# Fitting an antibody to a basic surface on a ribonuclease P protein

A protein surface rich in arginine and lysine poses a mixed chemical problem. Its positive charges can pair with carboxylates, but the same side chains have long hydrocarbon stems, and here they lie among proline, methionine, valine and alanine. A binder has to match both charge and shape within a small area.

The target is the ribonuclease P protein component from a Betaproteobacteria bacterium, possibly a single domain of it, and the binder is an antibody Fv. All structures and changes in binding described here come from a computer model that evaluates predicted interfaces, and none is measured.

Target sequence: MGRAIKRPGFSVLLKANALGVPRLGLIVPKRVFPRAVDRNRAKRVLREWFRNHQARLGSRDILIRLSARMVALAEVERCLAGTS

Starting antibody: VH: EVQLQQSGPELVQPGASVKISCKTSGYIFIFAIIHWVKQSHGKSLEWIGGIDLDDGKTSYKQSFKDKATLTVDKSSSTAYMELNSLTSEDSAVYYCATGNLGYWGQGTLVTVSA VL: DILLTQSPAILSVSPGERVSFSCRASQSISDELHWFQQRINGSPRLLIEYATDSMSGIPSRFSGSGSGTDFTLTINSVESEDIADYYCQQNYSDTYTFGSGTKLEIK

Predicted complex (target, then binder):
């Protein structure tokens, strides 16, 4: 049903929805970011990015899972641009 | 794309110091830890240490604590490794890497000549 | 430090053969074992993270297995482009370590 893309530091799962707007899910695992303040900051960064990019994301559910201690927005954008 | 660009090759004399740079891509490396890895003879990889680009916190392999100093310039997203008191045993290619070693620089050749 | 023992040091195989690379940890590291490829004159490339999770763009002939102390990288049909050194690496502890590597040669 969805597309999955695995990159160093994160993975993205994409699934079309019927809502006409994108929706964002985030998984920031405790084993990757042990401190809650860092998990919350990573989530905030990704949510702000999402808010500023909604017009370009289409009618899709987007689940981002972080797998390394980094937030690589340009790589996330590249992943999603390739799925236009 | 994620890129780590390292400074160019160094030819240095024994007893000198060398400072290698690793410039990371843009604003998107929040929380990133830059790791440094030594490769002698092109065969063995040896972790030296790591530095958090955001707060400058470091960790080192014990054998490198007196050899290497890791620093960061947060404003330019550039990590540095300084190697001191160079000997021929320090001749190697040195890499920087990030993203749990998922992204690597091109390597910097350090040659310590007599 | 956690010791990673790779065996054998050299694998010499013909194209199309199945090959397995062994990595053994000196203590349990759960699934925190990662596999890298390094071609001559190249930087290491991450193939598999967390023992089994292949990166997008890595040929499907590569797979990883194992947990705890015993880990295996498998190429199910070796191609000439696979000539490289292969390393395992752990980040279970605060001090990362690499195995000594296995060189893959194609006859």
């Amino acid at each position: 049903m969805g597309r999955a893309i695995k990159r160093p530091g994160f993975s993205v799962l994409l699934k079309a929805n019927a809502l006409g707007v994108p929706r964002l899910g985030l998984i920031v695992p405790k084993r990757v970011f042990p401190r809650a303040v860092d998990r919350n900051r990573a989530k905030r960064v990704l949510r702000e990015w999402f808010r500023n990019h909604q017009a370009r994301l289409g009618s899709r559910d987007i689940l981002i899972r972080l797998s390394a201690r980094m937030v690589a927005l340009a790589e996330v954008e590249r992943c999603l641009a390739g799925t236009s | 794309e994620v890129q780590l660009q390292q400074s160019g090759p160094e030819l240095v004399q024994p007893g000198a110091s060398v400072k290698i740079s690793c410039k990371t891509s843009g604003y998107i490396f929040i929380f990133a830890i830059i790791h440094w890895v030594k490769q002698s003879h092109g065969k063995s990889l040896e972790w030296i240490g790591g530095i958090d680009l955001d707060d400058g916190k470091t960790s080192y392999k014990q054998s490198f604590k007196d050899k290497a100093t890791l620093t960061v310039d947060k404003s330019s997203s550039t990590a540095y490794m300084e190697l001191n008191s160079l000997t021929s045993e320090d001749s190697a290619v040195y890499y920087c890497a990030t993203g749990n070693l998922g992204y690597w620089g091109q390597g910097t050749l350090v040659t310590v000549s007599a | 430090d956690i010791l990673l023992t790779q065996s054998p040091a050299i694998l010499s195989v013909s194209p199309g053969e199945r090959v397995s690379f062994s990595c053994r940890a000196s203590q349990s590291i759960s699934d925190e074992l990662h596999w890298f490829q390094q071609r001559i004159n190249g930087s290491p490339r991450l193939l598999i993270e967390y023992a089994t999770d292949s990166m997008s763009g890595i040929p499907s002939r590569f797979s990883g297995s194992g947990s705890g102390t015993d880990f295996t990288l498998t190429i199910n049909s070796v191609e000439s482009e696979d000539i490289a050194d292969y390393y395992c690496q752990q980040n279970y502890s605060d001090t990362y370590t690499f195995g000594s590597g296995t060189k893959l040669e194609i006859k």

Residues are numbered sequentially along each chain, without an antibody numbering scheme. Antibody residues are labelled heavy-chain or light-chain. Each design is made from, and compared with, the baseline, meaning the best design up to that point.

## The heavy-chain loops and the light-chain flank

The first design, heavy-chain Ile30Val + Gly99Leu, ranks far worse than the starting antibody. The model cannot place it reliably on the target. In the baseline, heavy-chain Ile30 rests against target Val45, while heavy-chain Gly99 grazes target Pro8, Gly9, Ala68 and Met70. Valine removes only one carbon, whereas leucine adds a branched side chain where there was none. Crowding at position 99 is plausible, although the pair does not separate the two effects.

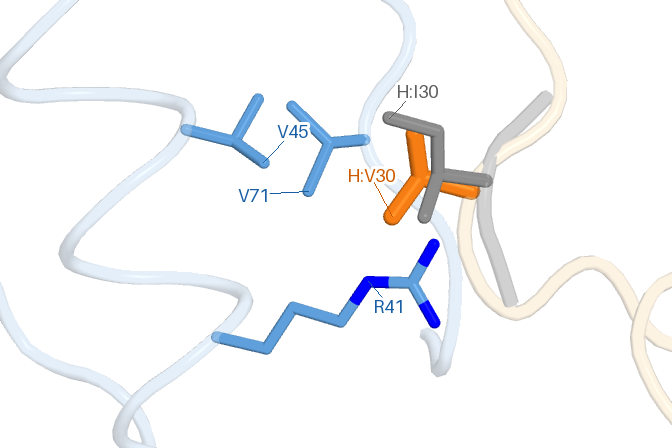
Heavy-chain Ile30Val beside target Arg41, Val45 and Val71, with the old side chain gray, the new one orange and the target's residues blue. In every panel, a dashed line is a polar contact in that particular model; some don't hold up in repeat predictions, and the text doesn't count them.

With heavy-chain Gly102Pro + light-chain Asp31Gln, predicted affinity falls sharply, and no dependable binding geometry emerges. Light-chain Asp31 forms a salt bridge with target Arg31, which neutral glutamine cannot reproduce. Heavy-chain Gly102 lies just within reach of target Pro8, and proline would restrict a backbone that glycine leaves flexible. Either change could unsettle the complex.

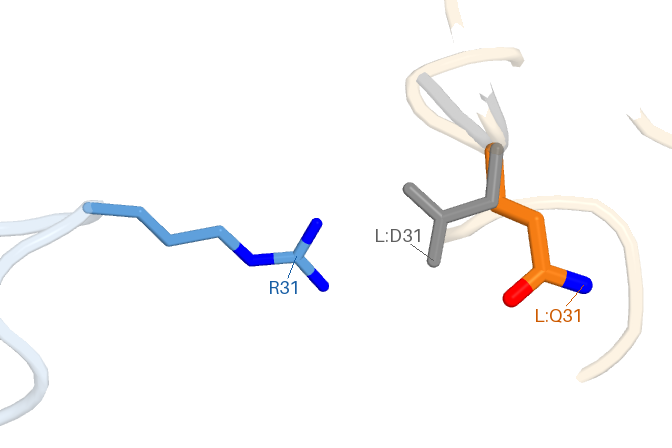
Light-chain Asp31Gln and target Arg31, overlaid on the baseline pose.

Light-chain Tyr50Leu + Asp53Asn is expected to be a much weaker binder. Its position on the target is uncertain, so only the old contacts offer clues. Light-chain Tyr50 lies against target Arg31 and hydrogen-bonds to the backbone of target Ser67, and leucine has neither its flat ring nor its hydroxyl. The second mutation removes a negative charge on the fringe of target Lys6.

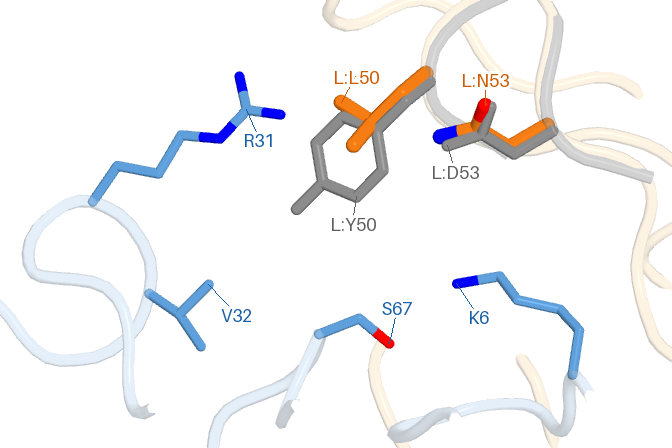
Light-chain Tyr50Leu + Asp53Asn near target Lys6, Arg31, Val32 and Ser67, overlaid on the baseline pose.

Heavy-chain Ile30Thr + Asp52Ala is predicted to be harmless, ranking about level with the baseline, which is retained. Threonine exchanges the hydrophobic contact with target Val45 for a hydrogen bond to target Arg41. Alanine gives up the salt bridge to target Arg69, but heavy-chain Asp54 switches from Arg41 to Arg69, coming close to the like-charged target Asp38 as it does so. Both arginines still have polar partners, which may explain why the changes balance.

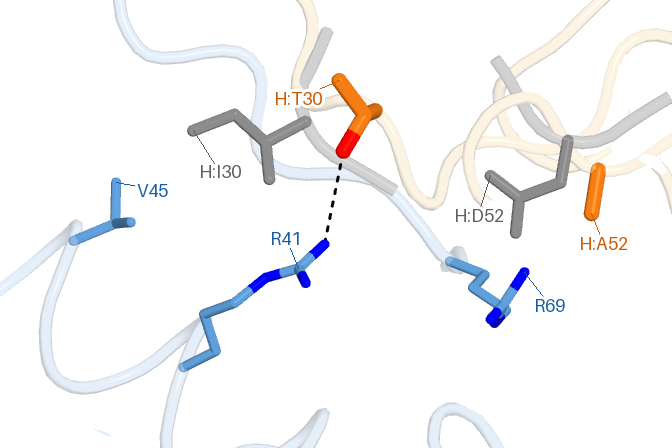
Heavy-chain Ile30Thr + Asp52Ala with target Arg41, Val45 and Arg69.

Heavy-chain Asp52Leu + Gly102Phe ranks far worse and yields no trustworthy model of the complex. The salt bridge from position 52 to target Arg69 is again removed, but the previous design suggests that this loss can be absorbed. Bulk is the likelier difficulty, whether from leucine beside the arginine or from phenylalanine in place of the glycine near target Pro8.

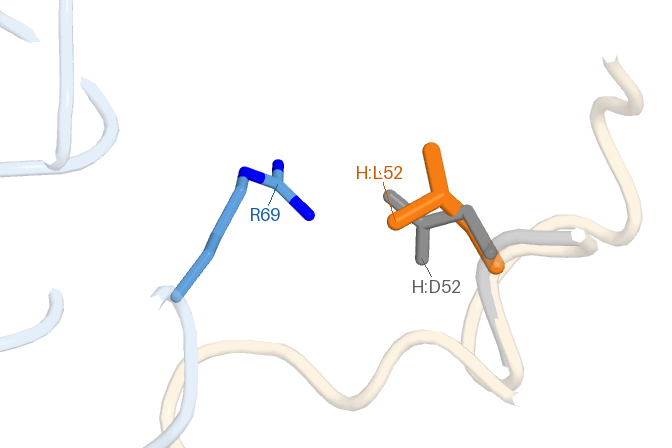
Heavy-chain Asp52Leu and target Arg69, overlaid on the baseline pose.

Heavy-chain Phe31Ile + light-chain Glu49Lys is expected to hurt badly, and the model settles on no convincing arrangement. Heavy-chain Phe31 occupies a pocket lined by target Phe33, Asp38, Arg41, Ala42, Arg69 and Val71. Isoleucine is still hydrophobic, but it branches next to the backbone and may fit differently. Light-chain Glu49, a framework residue, makes a salt bridge with target Lys6 and a hydrogen bond to target Ser67. Lysine there would turn attraction into repulsion.

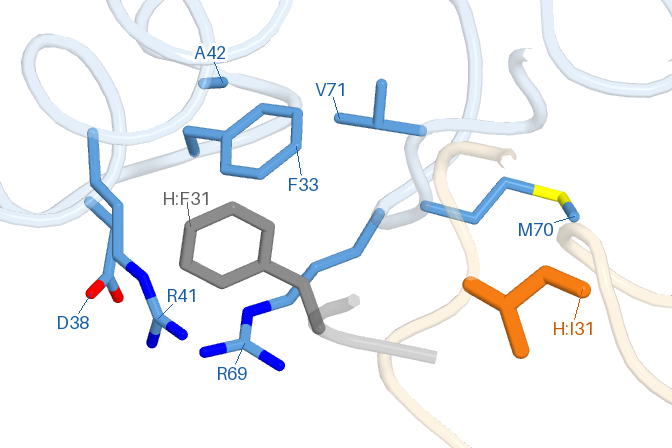
Heavy-chain Phe31Ile among target Phe33, Asp38, Arg41, Ala42 and Arg69, overlaid on the baseline pose.

## Around target Pro8, Met70 and Ala72

For heavy-chain Ile28Phe + Tyr103His, predicted affinity drops steeply, and the antibody's placement becomes unreliable. Heavy-chain Ile28 normally touches target Ala72 and Leu73, where a phenyl ring may be awkward. Heavy-chain Tyr103 spans target Pro8, Met70 and Glu75 and hydrogen-bonds to the Pro8 backbone. The shorter, more polar histidine would struggle to do both jobs.

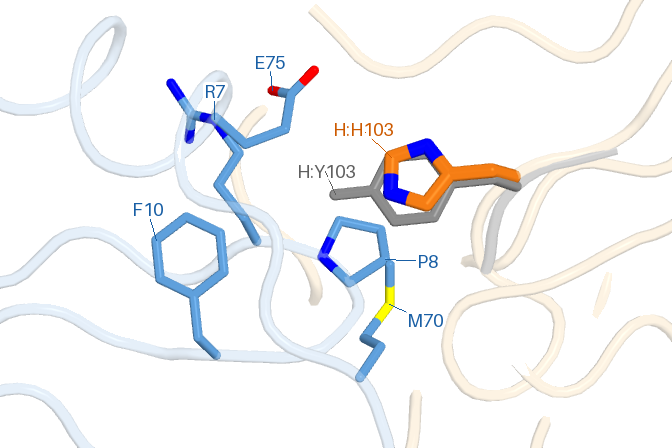
Heavy-chain Tyr103His near target Pro8, Met70 and Glu75, overlaid on the baseline pose.

Heavy-chain Phe29Leu + light-chain Glu32Tyr ranks better and becomes the baseline. The heavy-chain phenylalanine lay against target Met70, whereas the leucine contacts target Ala72. The light-chain glutamate only brushed target Arg31, but the tyrosine packs against it. An aromatic ring can cover an arginine's stem or flat guanidinium group, which may be worth more than a poorly placed opposite charge. The gain belongs to the pair, since neither mutation is tested alone.

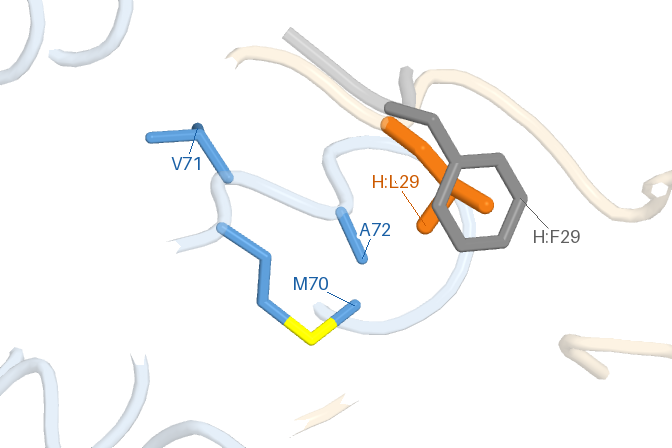
Heavy-chain Phe29Leu beside target Met70, Val71 and Ala72.

Heavy-chain Gly26Val + Gly102Asp is predicted to be very harmful, leaving no credible bound structure. The two glycines make only glancing contact, position 26 with target Ala74 and position 102 with target Pro8. Glycine can matter through the backbone angles it allows or the space it leaves, and either replacement could interfere with these. Aspartate also brings a charge next to a proline that cannot pair with it.

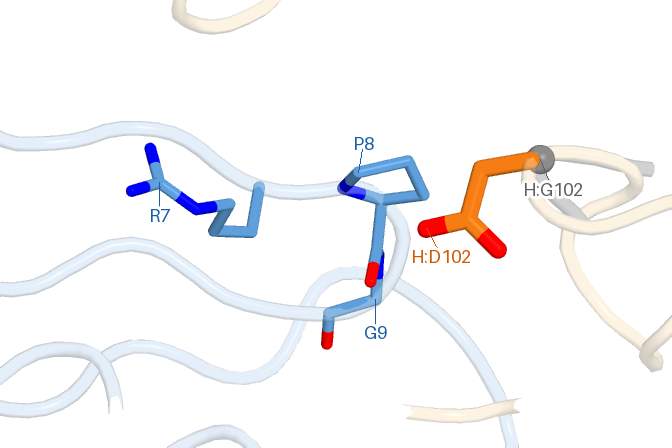
Heavy-chain Gly102Asp near target Arg7, Pro8 and Gly9, overlaid on the baseline pose.

## The pocket beside target Arg41 and its surroundings

Heavy-chain Ile30Tyr + light-chain Glu49Gln is expected to be a weaker binder. The tyrosine keeps the contact with target Val45 and the backbone hydrogen bond to target Val71 seen in the current baseline. It adds packing on Val71 and Leu73, and heavy-chain Phe31 also gains contact with Val71. The glutamine still hydrogen-bonds to target Ser67 but loses the salt bridge and packing with target Lys6. Light-chain Met55 also slips off Lys6, and heavy-chain Asp54 loses its salt bridge to target Arg41. The added hydrophobic contact apparently fails to repay these losses.

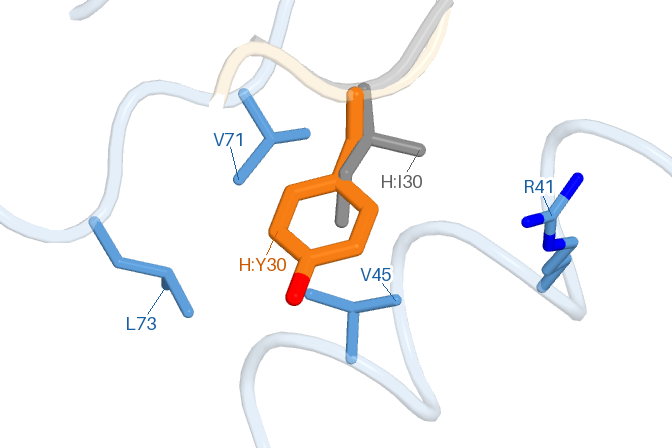
Heavy-chain Ile30Tyr with target Arg41, Val45, Val71 and Leu73.

Predicted affinity rises with heavy-chain Phe31Leu + Asp55Ser, and both mutations are carried forward. Leucine touches the same target residues as the baseline phenylalanine, namely Phe33, Asp38, Arg41, Ala42 and Arg69, and keeps the backbone hydrogen bond to Arg69. Meanwhile, heavy-chain Ala32 gains contact with target Met70, and heavy-chain Ile33 with target Arg69. The smaller side chain may let the loop settle closer. Neither residue at heavy-chain position 55 touches the target consistently, though an indirect contribution remains possible.

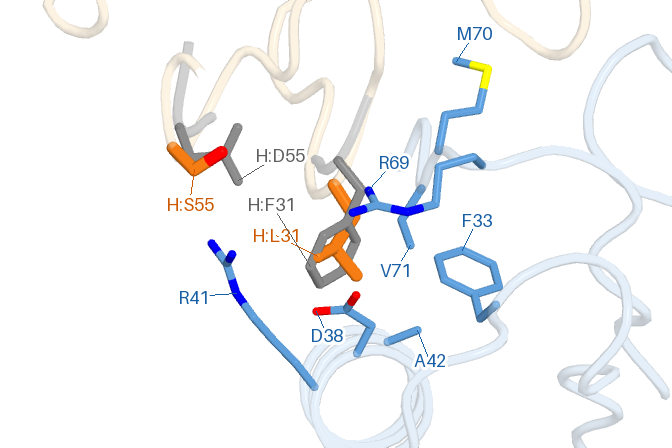
Heavy-chain Phe31Leu + Asp55Ser, with target Phe33, Asp38, Arg41, Ala42, Arg69 and Met70.

The design with heavy-chain Ile30Lys + Tyr103Asn ranks far below the new baseline. No reliable complex is obtained. Lysine would put a positive charge at the contact with target Val45, near the positive target Arg41. Asparagine is too small to replace the tyrosine ring across target Pro8, Met70 and Glu75.

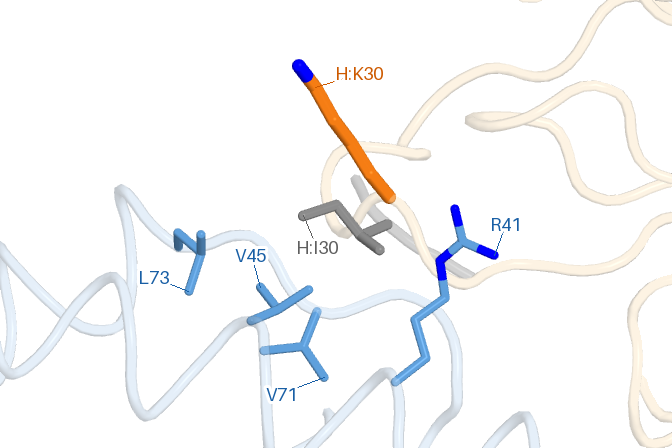
Heavy-chain Ile30Lys beside target Arg41, Val45, Val71 and Leu73.

Heavy-chain Leu31Phe + Ile33Glu is expected to hurt severely, and the model cannot position it with confidence. Phenylalanine occupied this pocket in earlier baselines, so suspicion falls mainly on the glutamate. Heavy-chain Ile33 provides a nonpolar surface for target Arg69, which already pairs with heavy-chain Asp52. Another carboxylate might sacrifice that packing and crowd the negative charge already present.

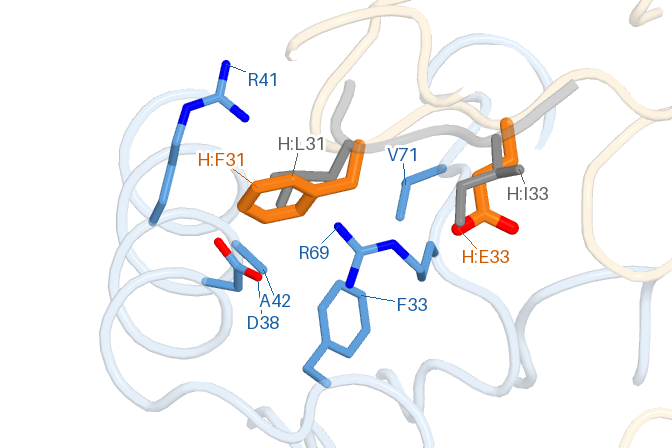
Heavy-chain Leu31Phe + Ile33Glu with target Phe33, Asp38, Arg41, Ala42 and Arg69.

## Across the site to target Arg31 and the Lys6 strand

With heavy-chain Asp54Thr + light-chain Tyr50Phe, predicted affinity falls. Threonine makes no lasting target contact, so the salt bridge to target Arg41 disappears, and heavy-chain Leu31 loses its packing on target Arg69. The light-chain phenylalanine rests on target Arg31 just as tyrosine does. The visible losses thus point toward the heavy-chain mutation, although a cost from removing the hydroxyl cannot be excluded.

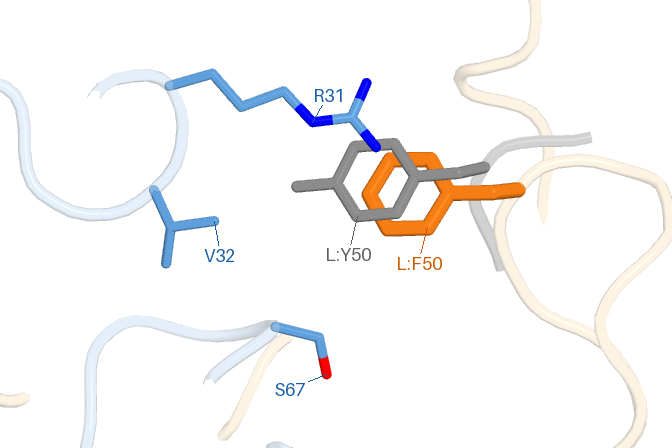
Light-chain Tyr50Phe beside target Arg31, Val32 and Ser67.

Heavy-chain Gly26Ala + Gly102Tyr ranks much worse. Position 26 has no persistent target contact before or after, while the tyrosine now packs against target Pro8. Elsewhere, heavy-chain Val2, Leu31 and Ala32 lose their packing on target Glu75, Arg69 and Met70, respectively. The ring may act as a wedge, gaining a local contact while displacing its neighbours, though the alanine could also alter its loop.

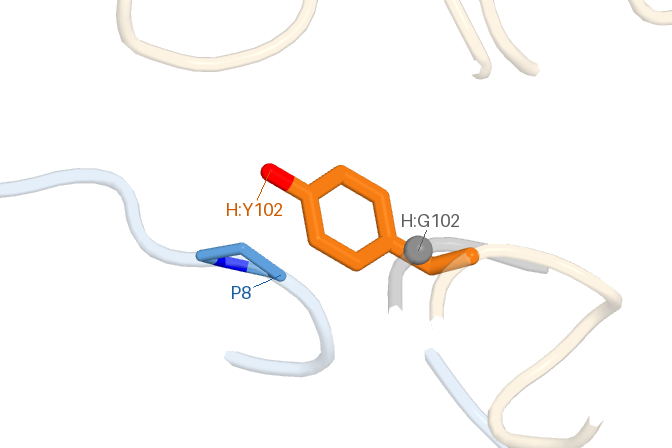
Heavy-chain Gly102Tyr and target Pro8.

Light-chain Asp53Glu + Thr95Pro is predicted to be helpful and takes over as the baseline. Aspartate already touches target Lys6, but glutamate, longer by one methylene group, also forms a salt bridge with it. Light-chain Met55 gains contact with target Arg7 as well. Neither threonine nor proline at light-chain position 95 engages the target steadily. The longer reach is the more evident explanation, but proline may contribute through loop shape.

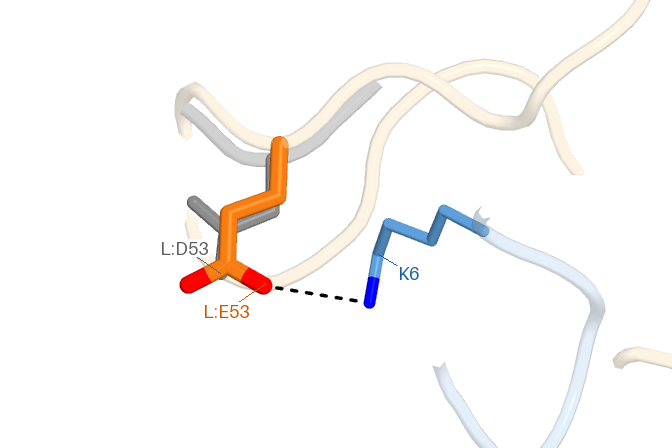
Light-chain Asp53Glu and target Lys6.

Heavy-chain Ile33Glu + Tyr103Ser is expected to be a far weaker binder, with no well-defined position on the target. Glutamate again replaces the nonpolar support for target Arg69. Serine retains a hydroxyl, but lacks the ring that covers target Pro8 and Met70 and holds the tyrosine hydroxyl far from the backbone. Both positions have also featured in other poorly ranked pairs, so the loss cannot be assigned to one.

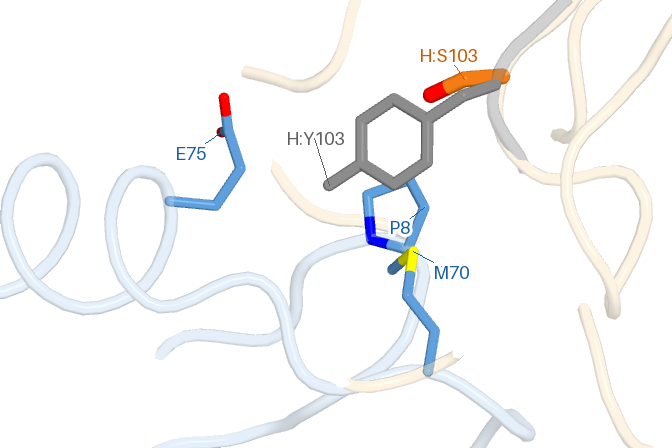
Heavy-chain Tyr103Ser near target Pro8, Met70 and Glu75, overlaid on the baseline pose.

## The assembled interface

The best design overall carries heavy-chain Phe29Leu + Phe31Leu + Asp55Ser and light-chain Glu32Tyr + Asp53Glu + Thr95Pro. It ranks far better than the starting antibody, and its interface is predicted with confidence.

Final antibody: VH: EVQLQQSGPELVQPGASVKISCKTSGYILILAIIHWVKQSHGKSLEWIGGIDLDSGKTSYKQSFKDKATLTVDKSSSTAYMELNSLTSEDSAVYYCATGNLGYWGQGTLVTVSA VL: DILLTQSPAILSVSPGERVSFSCRASQSISDYLHWFQQRINGSPRLLIEYATESMSGIPSRFSGSGSGTDFTLTINSVESEDIADYYCQQNYSDPYTFGSGTKLEIK

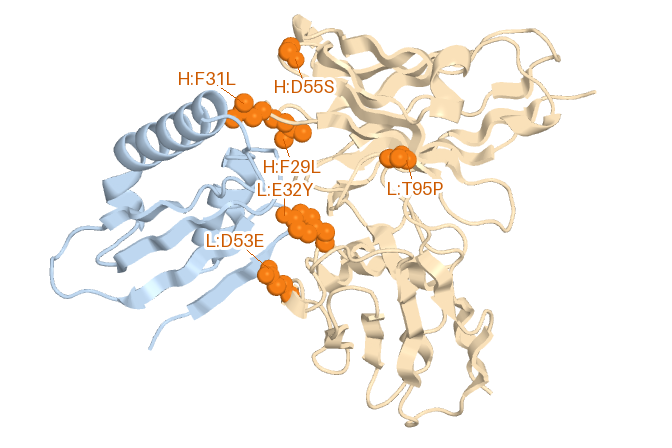
The whole final complex, with the target pale blue, the antibody pale orange and the side chains that differ from the start shown as orange spheres.

The predictions favor a nonpolar heavy-chain core of moderate size. Leu29 lies on target Met70 and Ala72, Ile30 on target Val45, Leu31 in the pocket by target Phe33 and Ala42, and Ile33 against target Arg69. Heavy-chain Tyr103 supplies a ring and a hydrogen bond at target Pro8, with glycine retained beside it at position 102.

Around this core, the model prefers carboxylates that can reach their partners: heavy-chain Asp54 for target Arg41, light-chain Glu49 and Glu53 for target Lys6, and light-chain Asp31 for target Arg31. Heavy-chain Asp52 pairs with target Arg69 but appears replaceable when a neighbour takes over. Target Arg31 also suits aromatic packing from light-chain positions 32 and 50.

Because every mutation is tested in a pair, the cautions are inferences. The predictions argue against replacing the heavy-chain glycines at 26, 99 and 102, shrinking heavy-chain Tyr103, introducing charge at heavy-chain positions 30 or 33, and neutralizing or reversing light-chain Glu49. On this basic surface, they favor negative charge where it can complete a salt bridge while leaving the close nonpolar packing intact.